Engineer: The target is antibiotic biosynthesis monooxygenase from an Acidobacteriota bacterium: MFIVLYRWRVNSNLEQQFIENWLARTTYFLEKYDSLGSRLHRGSDGIWYSYAQWKSAEQREEAFESELNKISEARQKMQEAIEESLPEIQLETVSDFLILP

The starting nanobody, numbered sequentially along its chain, is: QVQLQESGGGLVQSGGSLRLSCAASRNSYIILALGWYRQAPGNQRELVASIITDDDTIYVDSVKGRFTISRDIAENTVYLQMNSLNPEDTAVYYCKGLFEEGGRNERYWGKGTQVTVSS

The two are predicted to dock like this:
Amino acid sequence: MFIVLYRWRVNSNLEQQFIENWLARTTYFLEKYDSLGSRLHRGSDGIWYSYAQWKSAEQREEAFESELNKISEARQKMQEAIEESLPEIQLETVSDFLILP
Amino acid sequence: QVQLQESGGGLVQSGGSLRLSCAASRNSYIILALGWYRQAPGNQRELVASIITDDDTIYVDSVKGRFTISRDIAENTVYLQMNSLNPEDTAVYYCKGLFEEGGRNERYWGKGTQVTVSS
């Protein structure tokens, strides 16, 4: 599995806008490109984290290239809420011991 | 459990039109997406069109300009208007819903409705 960890500082006045549009964007990639989903977290350090899962790095790259020049209201409204995007961290799963509830 | 009830399939001549409807049962779930998939004999089920909670819509390239997805939020119903049908559109069409409950997402499928396009 291929994982991307996103990190953002979010405008505190626009947190609901960020959450709603992050969800719309995540749903879009799940539906159109069959991504493996994502989870959004508010960190105790004041940073927002998203753990996004893909079948492969190639799948993600193809999806992002296909969307590069497309206009998306959800993307625009999500970006409006972001004060800073920290560099993404790409991860490769080595071992998986998660137990889903 | 969410129930999806499809209607509107049938037999139609090439160049014709059909309108599919799919109603989702009402409850406390949040609707993330409603859409249509199709499966022709010998093929995998493929996305045809999907509509997300905003005006974001997704179409497979082969139906763009011919098919239109829409929804009635008050009735939890999705529609697929299919125009300029050709025999390659022949398939079983499945309604699919993606719902959120308690921070988790769940997928539900309808039973499917046959669409047959004759020459």
């Amino acid at each position: 599995m291929f994982i991307v960890l996103y990190r953002w500082r979010v405008n505190s006045n626009l947190e609901q806008q960020f959450i709603e549009n992050w969800l719309a964007r995540t749903t879009y990639f799940l539906e159109k490109y069959d991504s493996l989903g994502s989870r959004l977290h508010r960190g105790s350090d004041g940073i927002w984290y998203s753990y996004a899962q893909w079948k492969s790095a190639e799948q993600r790259e193809e999806a992002f290239e296909s969307e590069l020049n497309k206009i998306s209201e959800a993307r625009q409204k999500m970006q409006e809420a972001i004060e800073e995007s920290l560099p993404e961290i790409q991860l490769e799963t080595v071992s998986d011991f998660l137990i889903l509830p | 459990q969410v129930q999806l009830q499809e209607s509107g399939g049938g037999l139609v001549q090439s160049g014709g039109s059909l309108r599919l409807s799919c109603a989702a049962s009402r409850n406390s779930y949040i609707i993330l997406a409603l859409g249509w998939y199709r499966q022709a004999p010998g093929n995998q089920r493929e996305l045809v069109a999907s509509i997300i909670t905003d005006d974001d819509t997704i179409y497979v390239d082969s139906v763009k300009g011919r098919f239109t997805i829409s929804r009635d939020i008050a009735e939890n119903t999705v529609y697929l208007q299919m125009n300029s049908l050709n025999p390659e559109d022949t398939a079983v069409y499945y309604c699919k819903g993606l719902f959120e409950e308690g921070g988790r997402n769940e997928r539900y499928w309808g039973k499917g409705t046959q669409v047959t396009v004759s020459s």

Analyst: All structures and binding changes here are computational predictions, not observations.

Engineer: The first trial changes the binder's glutamate 101 to serine and asparagine 105 to tryptophan, both in CDR3. What happens?

Analyst: Neither original residue touches the target steadily. Predicted affinity rises, and this becomes the parent sequence. Trp105 rests against the target's Thr26 and Leu30, while Ser101 makes no lasting contact. The large ring probably helps by covering hydrophobic surface, though the substitutions are not tested separately.

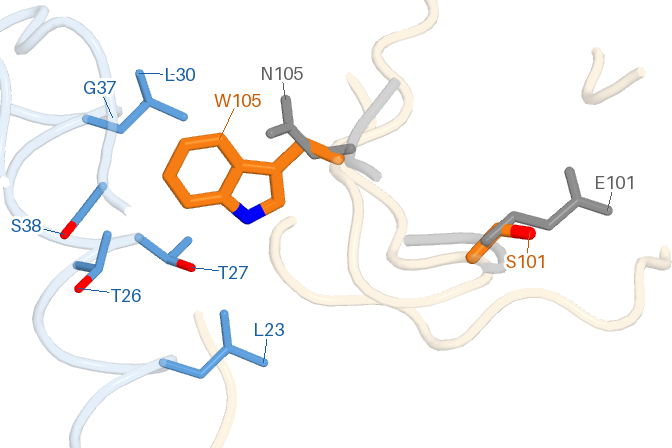
Asparagine 105 to tryptophan and glutamate 101 to serine near target Thr26 and Leu30, with old side chains gray, new ones orange and target residues blue. Each close-up shows one of several predicted models, with close polar atoms joined by dashes; a bond that most other predictions lack is treated as absent in the text.

Engineer: What about isoleucine 52 to leucine, lysine 96 to arginine and arginine 107 to alanine?

Analyst: Ile52, in CDR2, lies against the target's Thr27 and Tyr28. In CDR3, Lys96 forms a salt bridge with target Glu31, and Arg107 grazes target Leu30. The variant scores below the parent sequence, with no reliable binding arrangement. Leucine branches differently and arginine presents its charge differently, so either could disturb the fit.

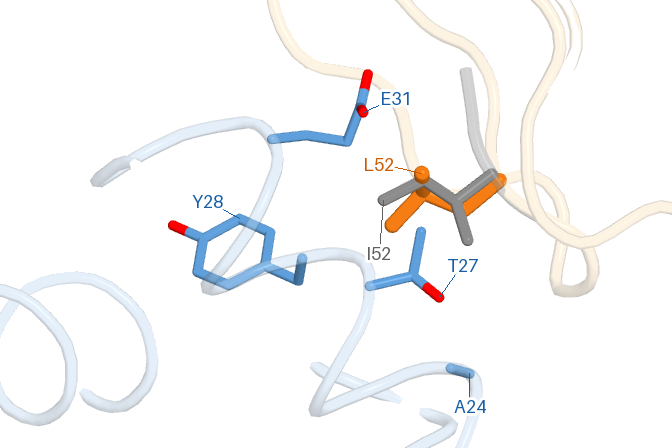
Isoleucine 52 to leucine beside target Thr27 and Tyr28.

Engineer: And isoleucine 58 to leucine alone?

Analyst: Ile58, in CDR2, sits against Tyr28, Glu31 and Lys32 on a target helix. Predicted affinity falls sharply, and the binder's placement becomes uncertain. The two side chains are equal in size, so shape probably matters. Isoleucine branches at the beta carbon, next to the backbone, whereas leucine branches farther out.

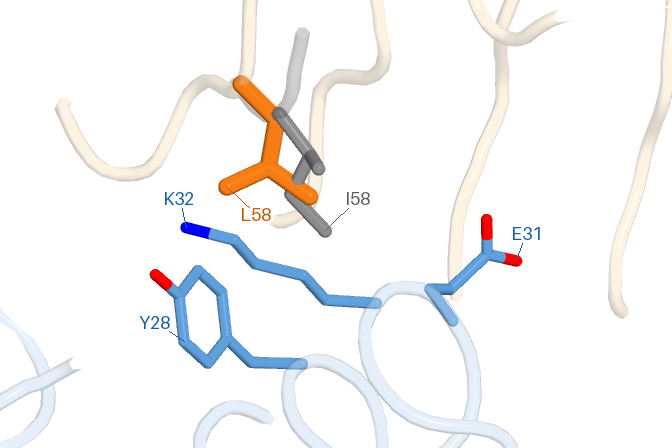
Isoleucine 58 to leucine near target Tyr28, Glu31 and Lys32.

Engineer: Next are isoleucine 52 to leucine, threonine 53 to serine and leucine 98 to phenylalanine.

Analyst: Ile52 contacts the target's Thr27 and Tyr28, its neighbor Thr53 has no steady partner, and Leu98 in CDR3 meets target Leu30. The calculation strongly disfavors the combination and yields no dependable complex. Leu52 recurs from the second trial, making it a suspect, though never on its own.

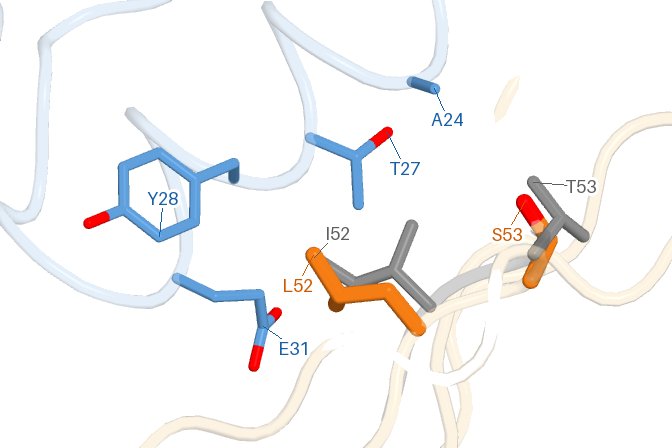
Isoleucine 52 to leucine and threonine 53 to serine near target Ala24, Thr27 and Tyr28.

Engineer: How do serine 50 to arginine and tryptophan 105 to leucine fare?

Analyst: Ser50, in CDR2, hydrogen-bonds to the target's Glu31, and Trp105 covers target Thr26 and Leu30. This pair comes out far behind in the prediction, without a settled pose. Arginine complements glutamate in charge but may be too long here, and leucine offers less surface than tryptophan.

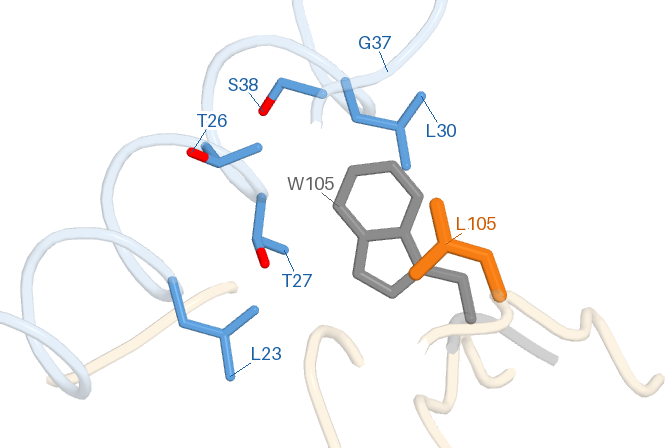
Tryptophan 105 to leucine near target Thr26 and Leu30.

Engineer: In CDR1, what about leucine 32 to alanine and alanine 33 to serine?

Analyst: Leu32 touches the target's Leu23, and Ala33 touches its Glu31. Predicted affinity is essentially unchanged, so the parent sequence stays. Ala32 now meets target Thr27 and Ser33 hydrogen-bonds to Glu31, while the binder's Trp105 leaves target Thr26. The gains and losses may cancel.

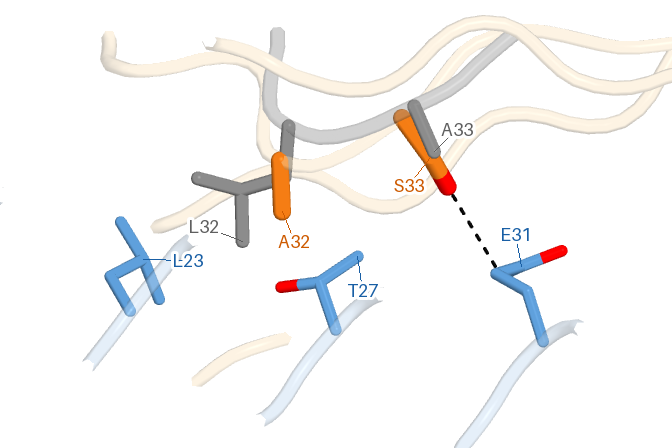
Leucine 32 to alanine and alanine 33 to serine near target Leu23, Thr27 and Glu31.

Engineer: Now take isoleucine 52 to glutamine, isoleucine 58 to tyrosine and tryptophan 105 to threonine.

Analyst: The isoleucines share the target's Tyr28, and Trp105 lies on its Thr26 and Leu30. The variant scores far below the parent sequence and cannot be placed with confidence. Several hydrophobic contacts are altered at once, by added polarity, added bulk and a lost ring, so no single cause stands out.

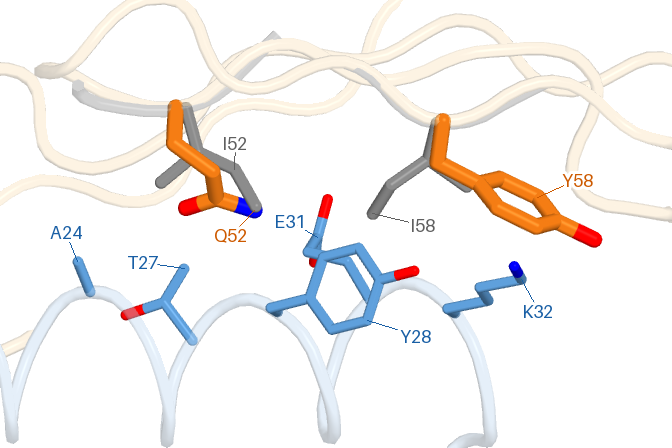
Isoleucine 52 to glutamine and isoleucine 58 to tyrosine near target Tyr28, overlaid on the earlier pose.

Engineer: What follows from leucine 32 to isoleucine, isoleucine 52 to valine and aspartate 54 to leucine?

Analyst: Leu32 meets the target's Leu23, Ile52 meets its Thr27 and Tyr28, and Asp54 in CDR2 has no regular contact. Predicted affinity drops steeply, with no trustworthy pose. Valine keeps the beta branch but may be too short, although the other substitutions could also be responsible.

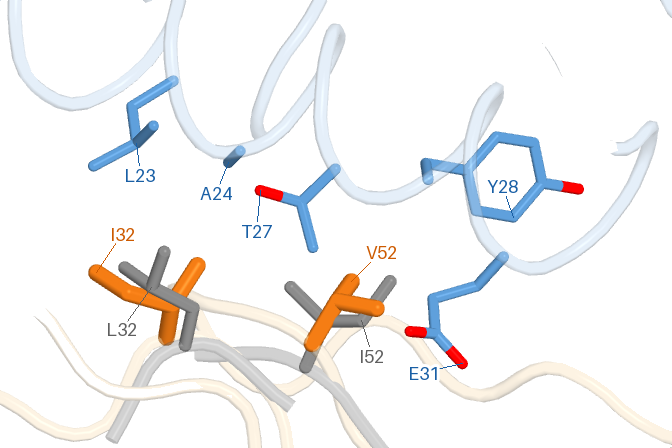
Isoleucine 52 to valine and leucine 32 to isoleucine near target Leu23, Thr27 and Tyr28.

Engineer: And isoleucine 52 to tyrosine with leucine 98 to asparagine?

Analyst: Ile52 nestles against the target's Thr27 and Tyr28, and Leu98 against its Leu30. The pair is heavily disfavored by the calculation, which finds no convincing complex. Tyrosine may crowd the helix, while polar asparagine is a poor partner for leucine.

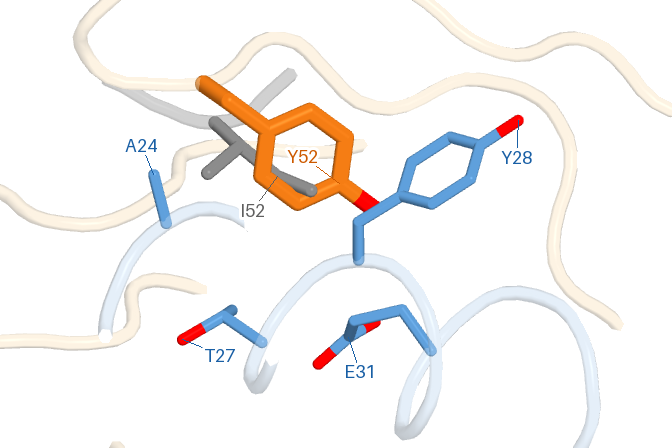
Isoleucine 52 to tyrosine beside target Ala24, Thr27 and Tyr28.

Engineer: The next trial combines isoleucine 58 to leucine, leucine 98 to tryptophan and arginine 104 to methionine.

Analyst: Ile58 contacts the target's Tyr28, Glu31 and Lys32, Leu98 its Leu30, and Arg104 in CDR3 its loop residue Pro101. The result scores well below the parent sequence, and its pose is unresolved. Leu58 alone has the same effect, so this says little about the other substitutions.

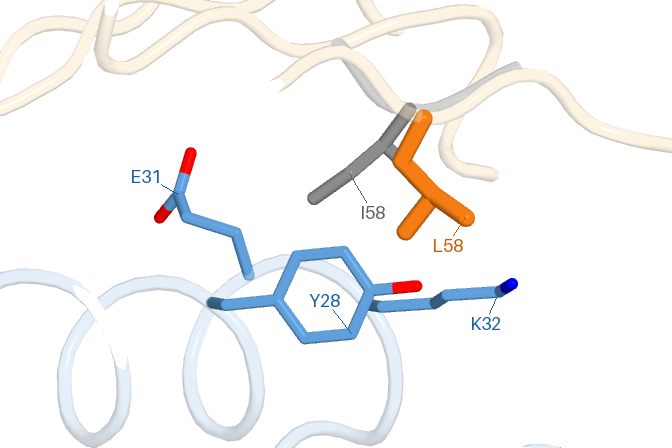
Isoleucine 58 to leucine near target Tyr28, Glu31 and Lys32, overlaid on the earlier pose.

Engineer: What about leucine 32 to alanine, serine 50 to threonine and aspartate 56 to threonine?

Analyst: Leu32 lies on the target's Leu23, Ser50 hydrogen-bonds to its Glu31, and Asp56 in CDR2 skims its Ser72 and Ala74. The calculation favors this set, which becomes the parent sequence. Thr50 packs against Glu31, Thr56 reaches target Tyr28, and Ala32 just brushes target Thr27. The binder's Asp54 gains target Ala24, while Trp105 shifts from Thr26 and Leu30 to target Leu23. Closer CDR2 packing may explain the gain, but the contributions cannot be separated.

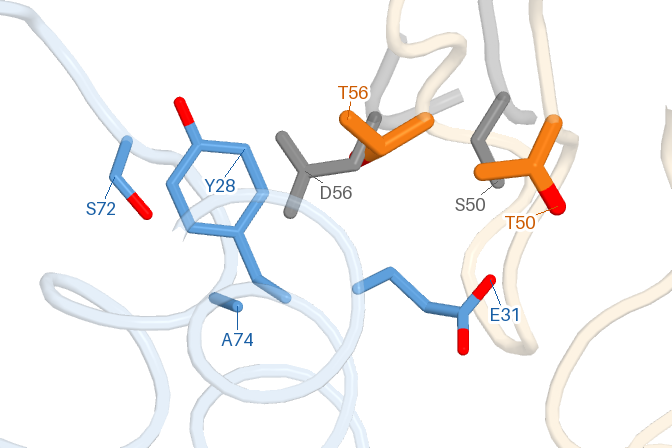
Serine 50 to threonine and aspartate 56 to threonine near target Tyr28, Glu31, Ser72 and Ala74.

Engineer: And leucine 98 to tryptophan by itself?

Analyst: Leu98 now only grazes the target's Leu30. Tryptophan comes out ahead in the prediction and is carried forward. It packs against Leu30 and hydrogen-bonds to target Glu31. The larger ring probably fills the space left when the binder's Trp105 moves away.

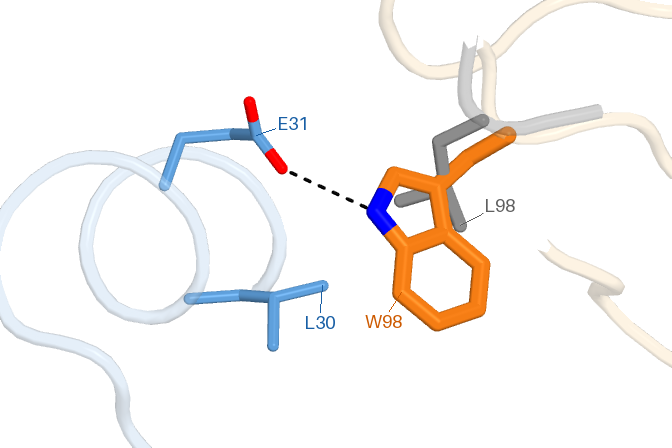
Leucine 98 to tryptophan beside target Leu30 and Glu31.

Engineer: How does isoleucine 52 to asparagine do?

Analyst: Ile52 still rests on the target's Thr27 and Tyr28. Predicted affinity falls a long way, and no clear pose emerges. This trial isolates the position, suggesting that a polar amide cannot replace its hydrophobic packing.

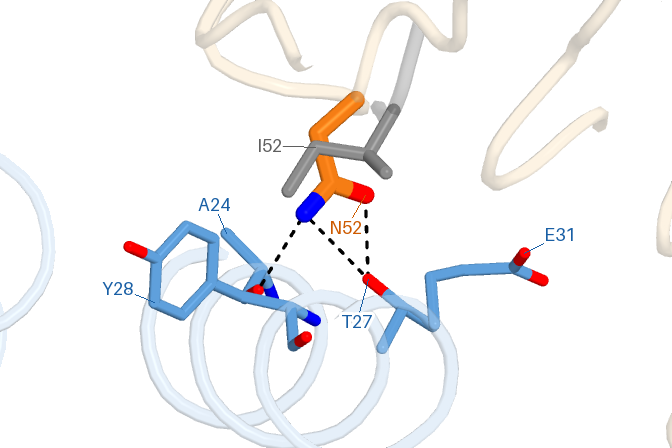
Isoleucine 52 to asparagine beside target Thr27 and Tyr28.

Engineer: Next come threonine 53 to serine, threonine 56 to alanine and arginine 104 to proline.

Analyst: Thr53 now touches the target's Leu23 and Thr56 its Tyr28. Arg104 contacts target Pro101, close to the like-charged target Arg39. The variant lands far behind in the prediction, with its placement in doubt. Removing that possible repulsion is evidently not enough. Trimming the threonines may cost packing, and proline may distort CDR3.

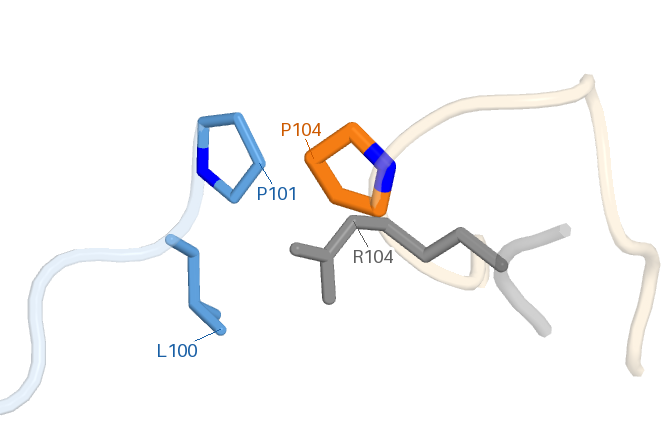
Arginine 104 to proline near target Leu100 and Pro101, overlaid on the earlier pose.

Engineer: What about tyrosine 29 to glycine, alanine 33 to serine and tyrosine 59 to leucine?

Analyst: Neither Tyr29 in CDR1 nor Tyr59 in CDR2 contacts the target steadily, while Ala33 touches its Glu31. Predicted affinity rises, giving a new parent sequence. Ser33 keeps that contact and adds a hydrogen bond, as the binder's Trp98 loses its own to Glu31. Gly29 and Leu59 stay off the target. Ser33 also appears in the neutral sixth trial, so the contacts do not fully explain this gain.

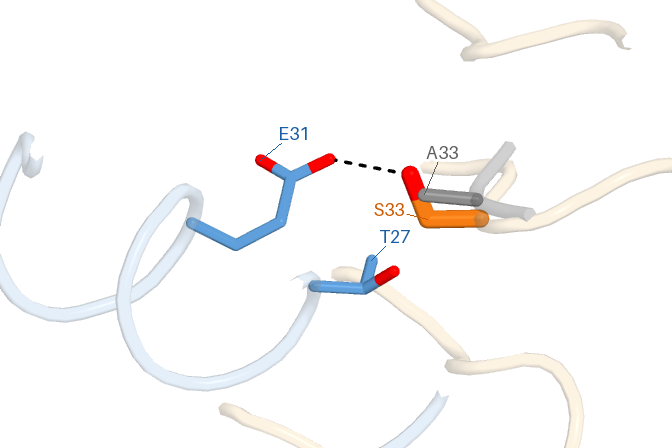
Alanine 33 to serine near target Thr27 and Glu31.

Engineer: And threonine 53 to glycine?

Analyst: Thr53 sits against the target's Leu23 and Ala24. Glycine is disfavored by the calculation. That packing disappears, the binder's Asp54 and Thr56 lose target Ala24 and Tyr28, and its Asp55 approaches the like-charged target Glu73. Threonine seems to hold the surrounding loop in position.

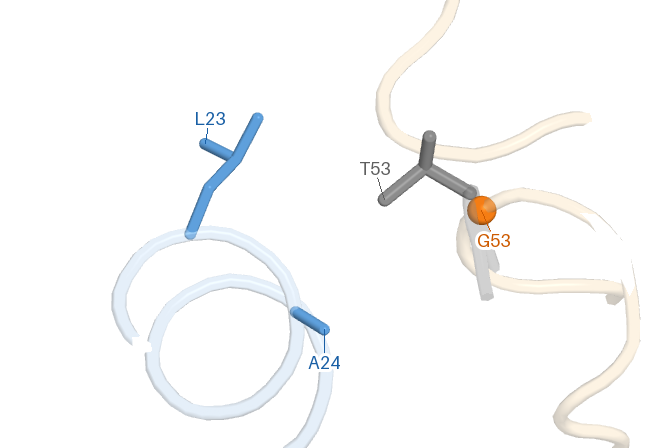
Threonine 53 to glycine beside target Leu23 and Ala24.

Engineer: What does isoleucine 58 to valine do?

Analyst: Ile58 currently contacts the target's Tyr28 and Lys32. Valine scores about level with the parent sequence, which is retained. It keeps the same contacts. Given the leucine result, beta branching appears to matter more here than length.

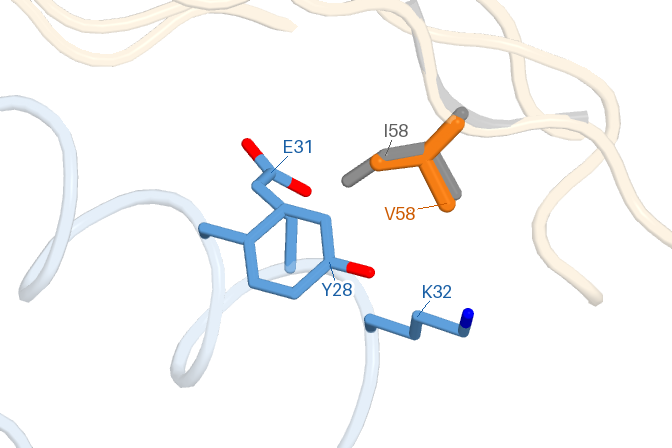
Isoleucine 58 to valine near target Tyr28 and Lys32.

Engineer: Now combine threonine 53 to glycine, aspartate 54 to asparagine and isoleucine 58 to valine.

Analyst: Thr53 meets the target's Leu23 and Ala24, Asp54 its Ala24, and Ile58 its Tyr28 and Lys32. Predicted affinity falls sharply. Gly53 and Asn54 make no steady contact, Val58 keeps only Tyr28, and the binder's Thr56 loses Tyr28. The drop exceeds that for glycine alone, so Asn54 may add harm, or a loosened loop may tolerate valine less well.

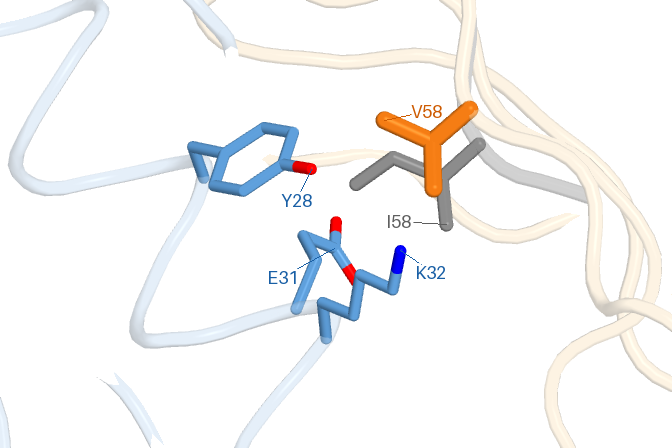
Isoleucine 58 to valine near target Tyr28, Glu31 and Lys32.

Engineer: What about serine 33 to arginine and threonine 50 to valine?

Analyst: Both original residues touch the target's Glu31, and Ser33 hydrogen-bonds to it. The pair scores far below the parent sequence, with no credible pose. Arginine may not fit, and valine removes a hydroxyl near a charged group.

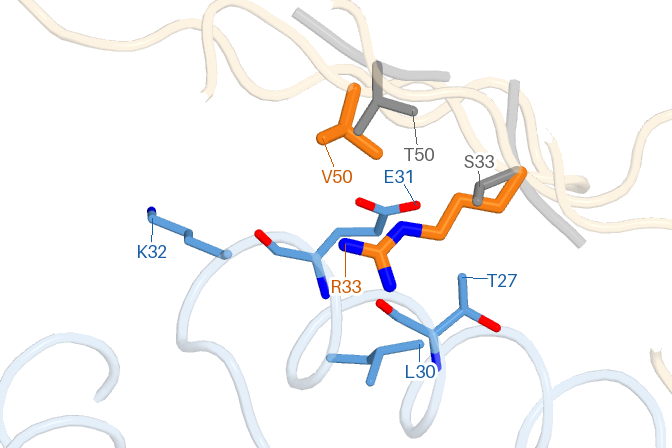
Serine 33 to arginine and threonine 50 to valine near target Glu31, overlaid on the earlier pose.

Engineer: Which design is best overall?

Analyst: The one from the fifteenth trial, which also carries the substitutions from the first, eleventh and twelfth. Its predicted affinity is far above the starting design's, and its modelled interface is confident: QVQLQESGGGLVQSGGSLRLSCAASRNSGIIASLGWYRQAPGNQRELVATIITDDTTILVDSVKGRFTISRDIAENTVYLQMNSLNPEDTAVYYCKGWFESGGRWERYWGKGTQVTVSS

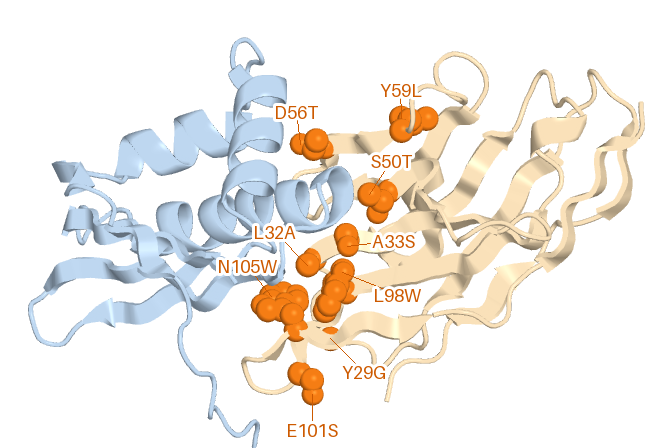
The final complex, with the target pale blue, the binder pale orange and side chains that differ from the start as orange spheres.

Engineer: So what does this target want from a binder?

Analyst: The predictions favor a close fit along the target helix from Leu23 to Lys32. Its Glu31 is the polar center, forming a salt bridge with the binder's Lys96, hydrogen-bonding to Ser33 and framework Tyr37, and packing against Thr50. Small side chains suit binder positions 33 and 50, and the variants with arginine at either fall far behind.

Along the target's Leu23, Ala24, Thr27 and Tyr28, the calculation favors beta-branched CDR2 residues: isoleucine at 52, threonine at 53 and 56, and isoleucine or valine at 58. In CDR3, it favors tryptophan at 98 against target Leu30, and the best design has another at 105 against target Leu23, though that one is never introduced alone.

The clearest things to avoid in the binder, by these predictions, are asparagine at 52, glycine at 53 and leucine at 58. Every variant replacing Ile52 scores lower, so even conservative substitutions there deserve caution.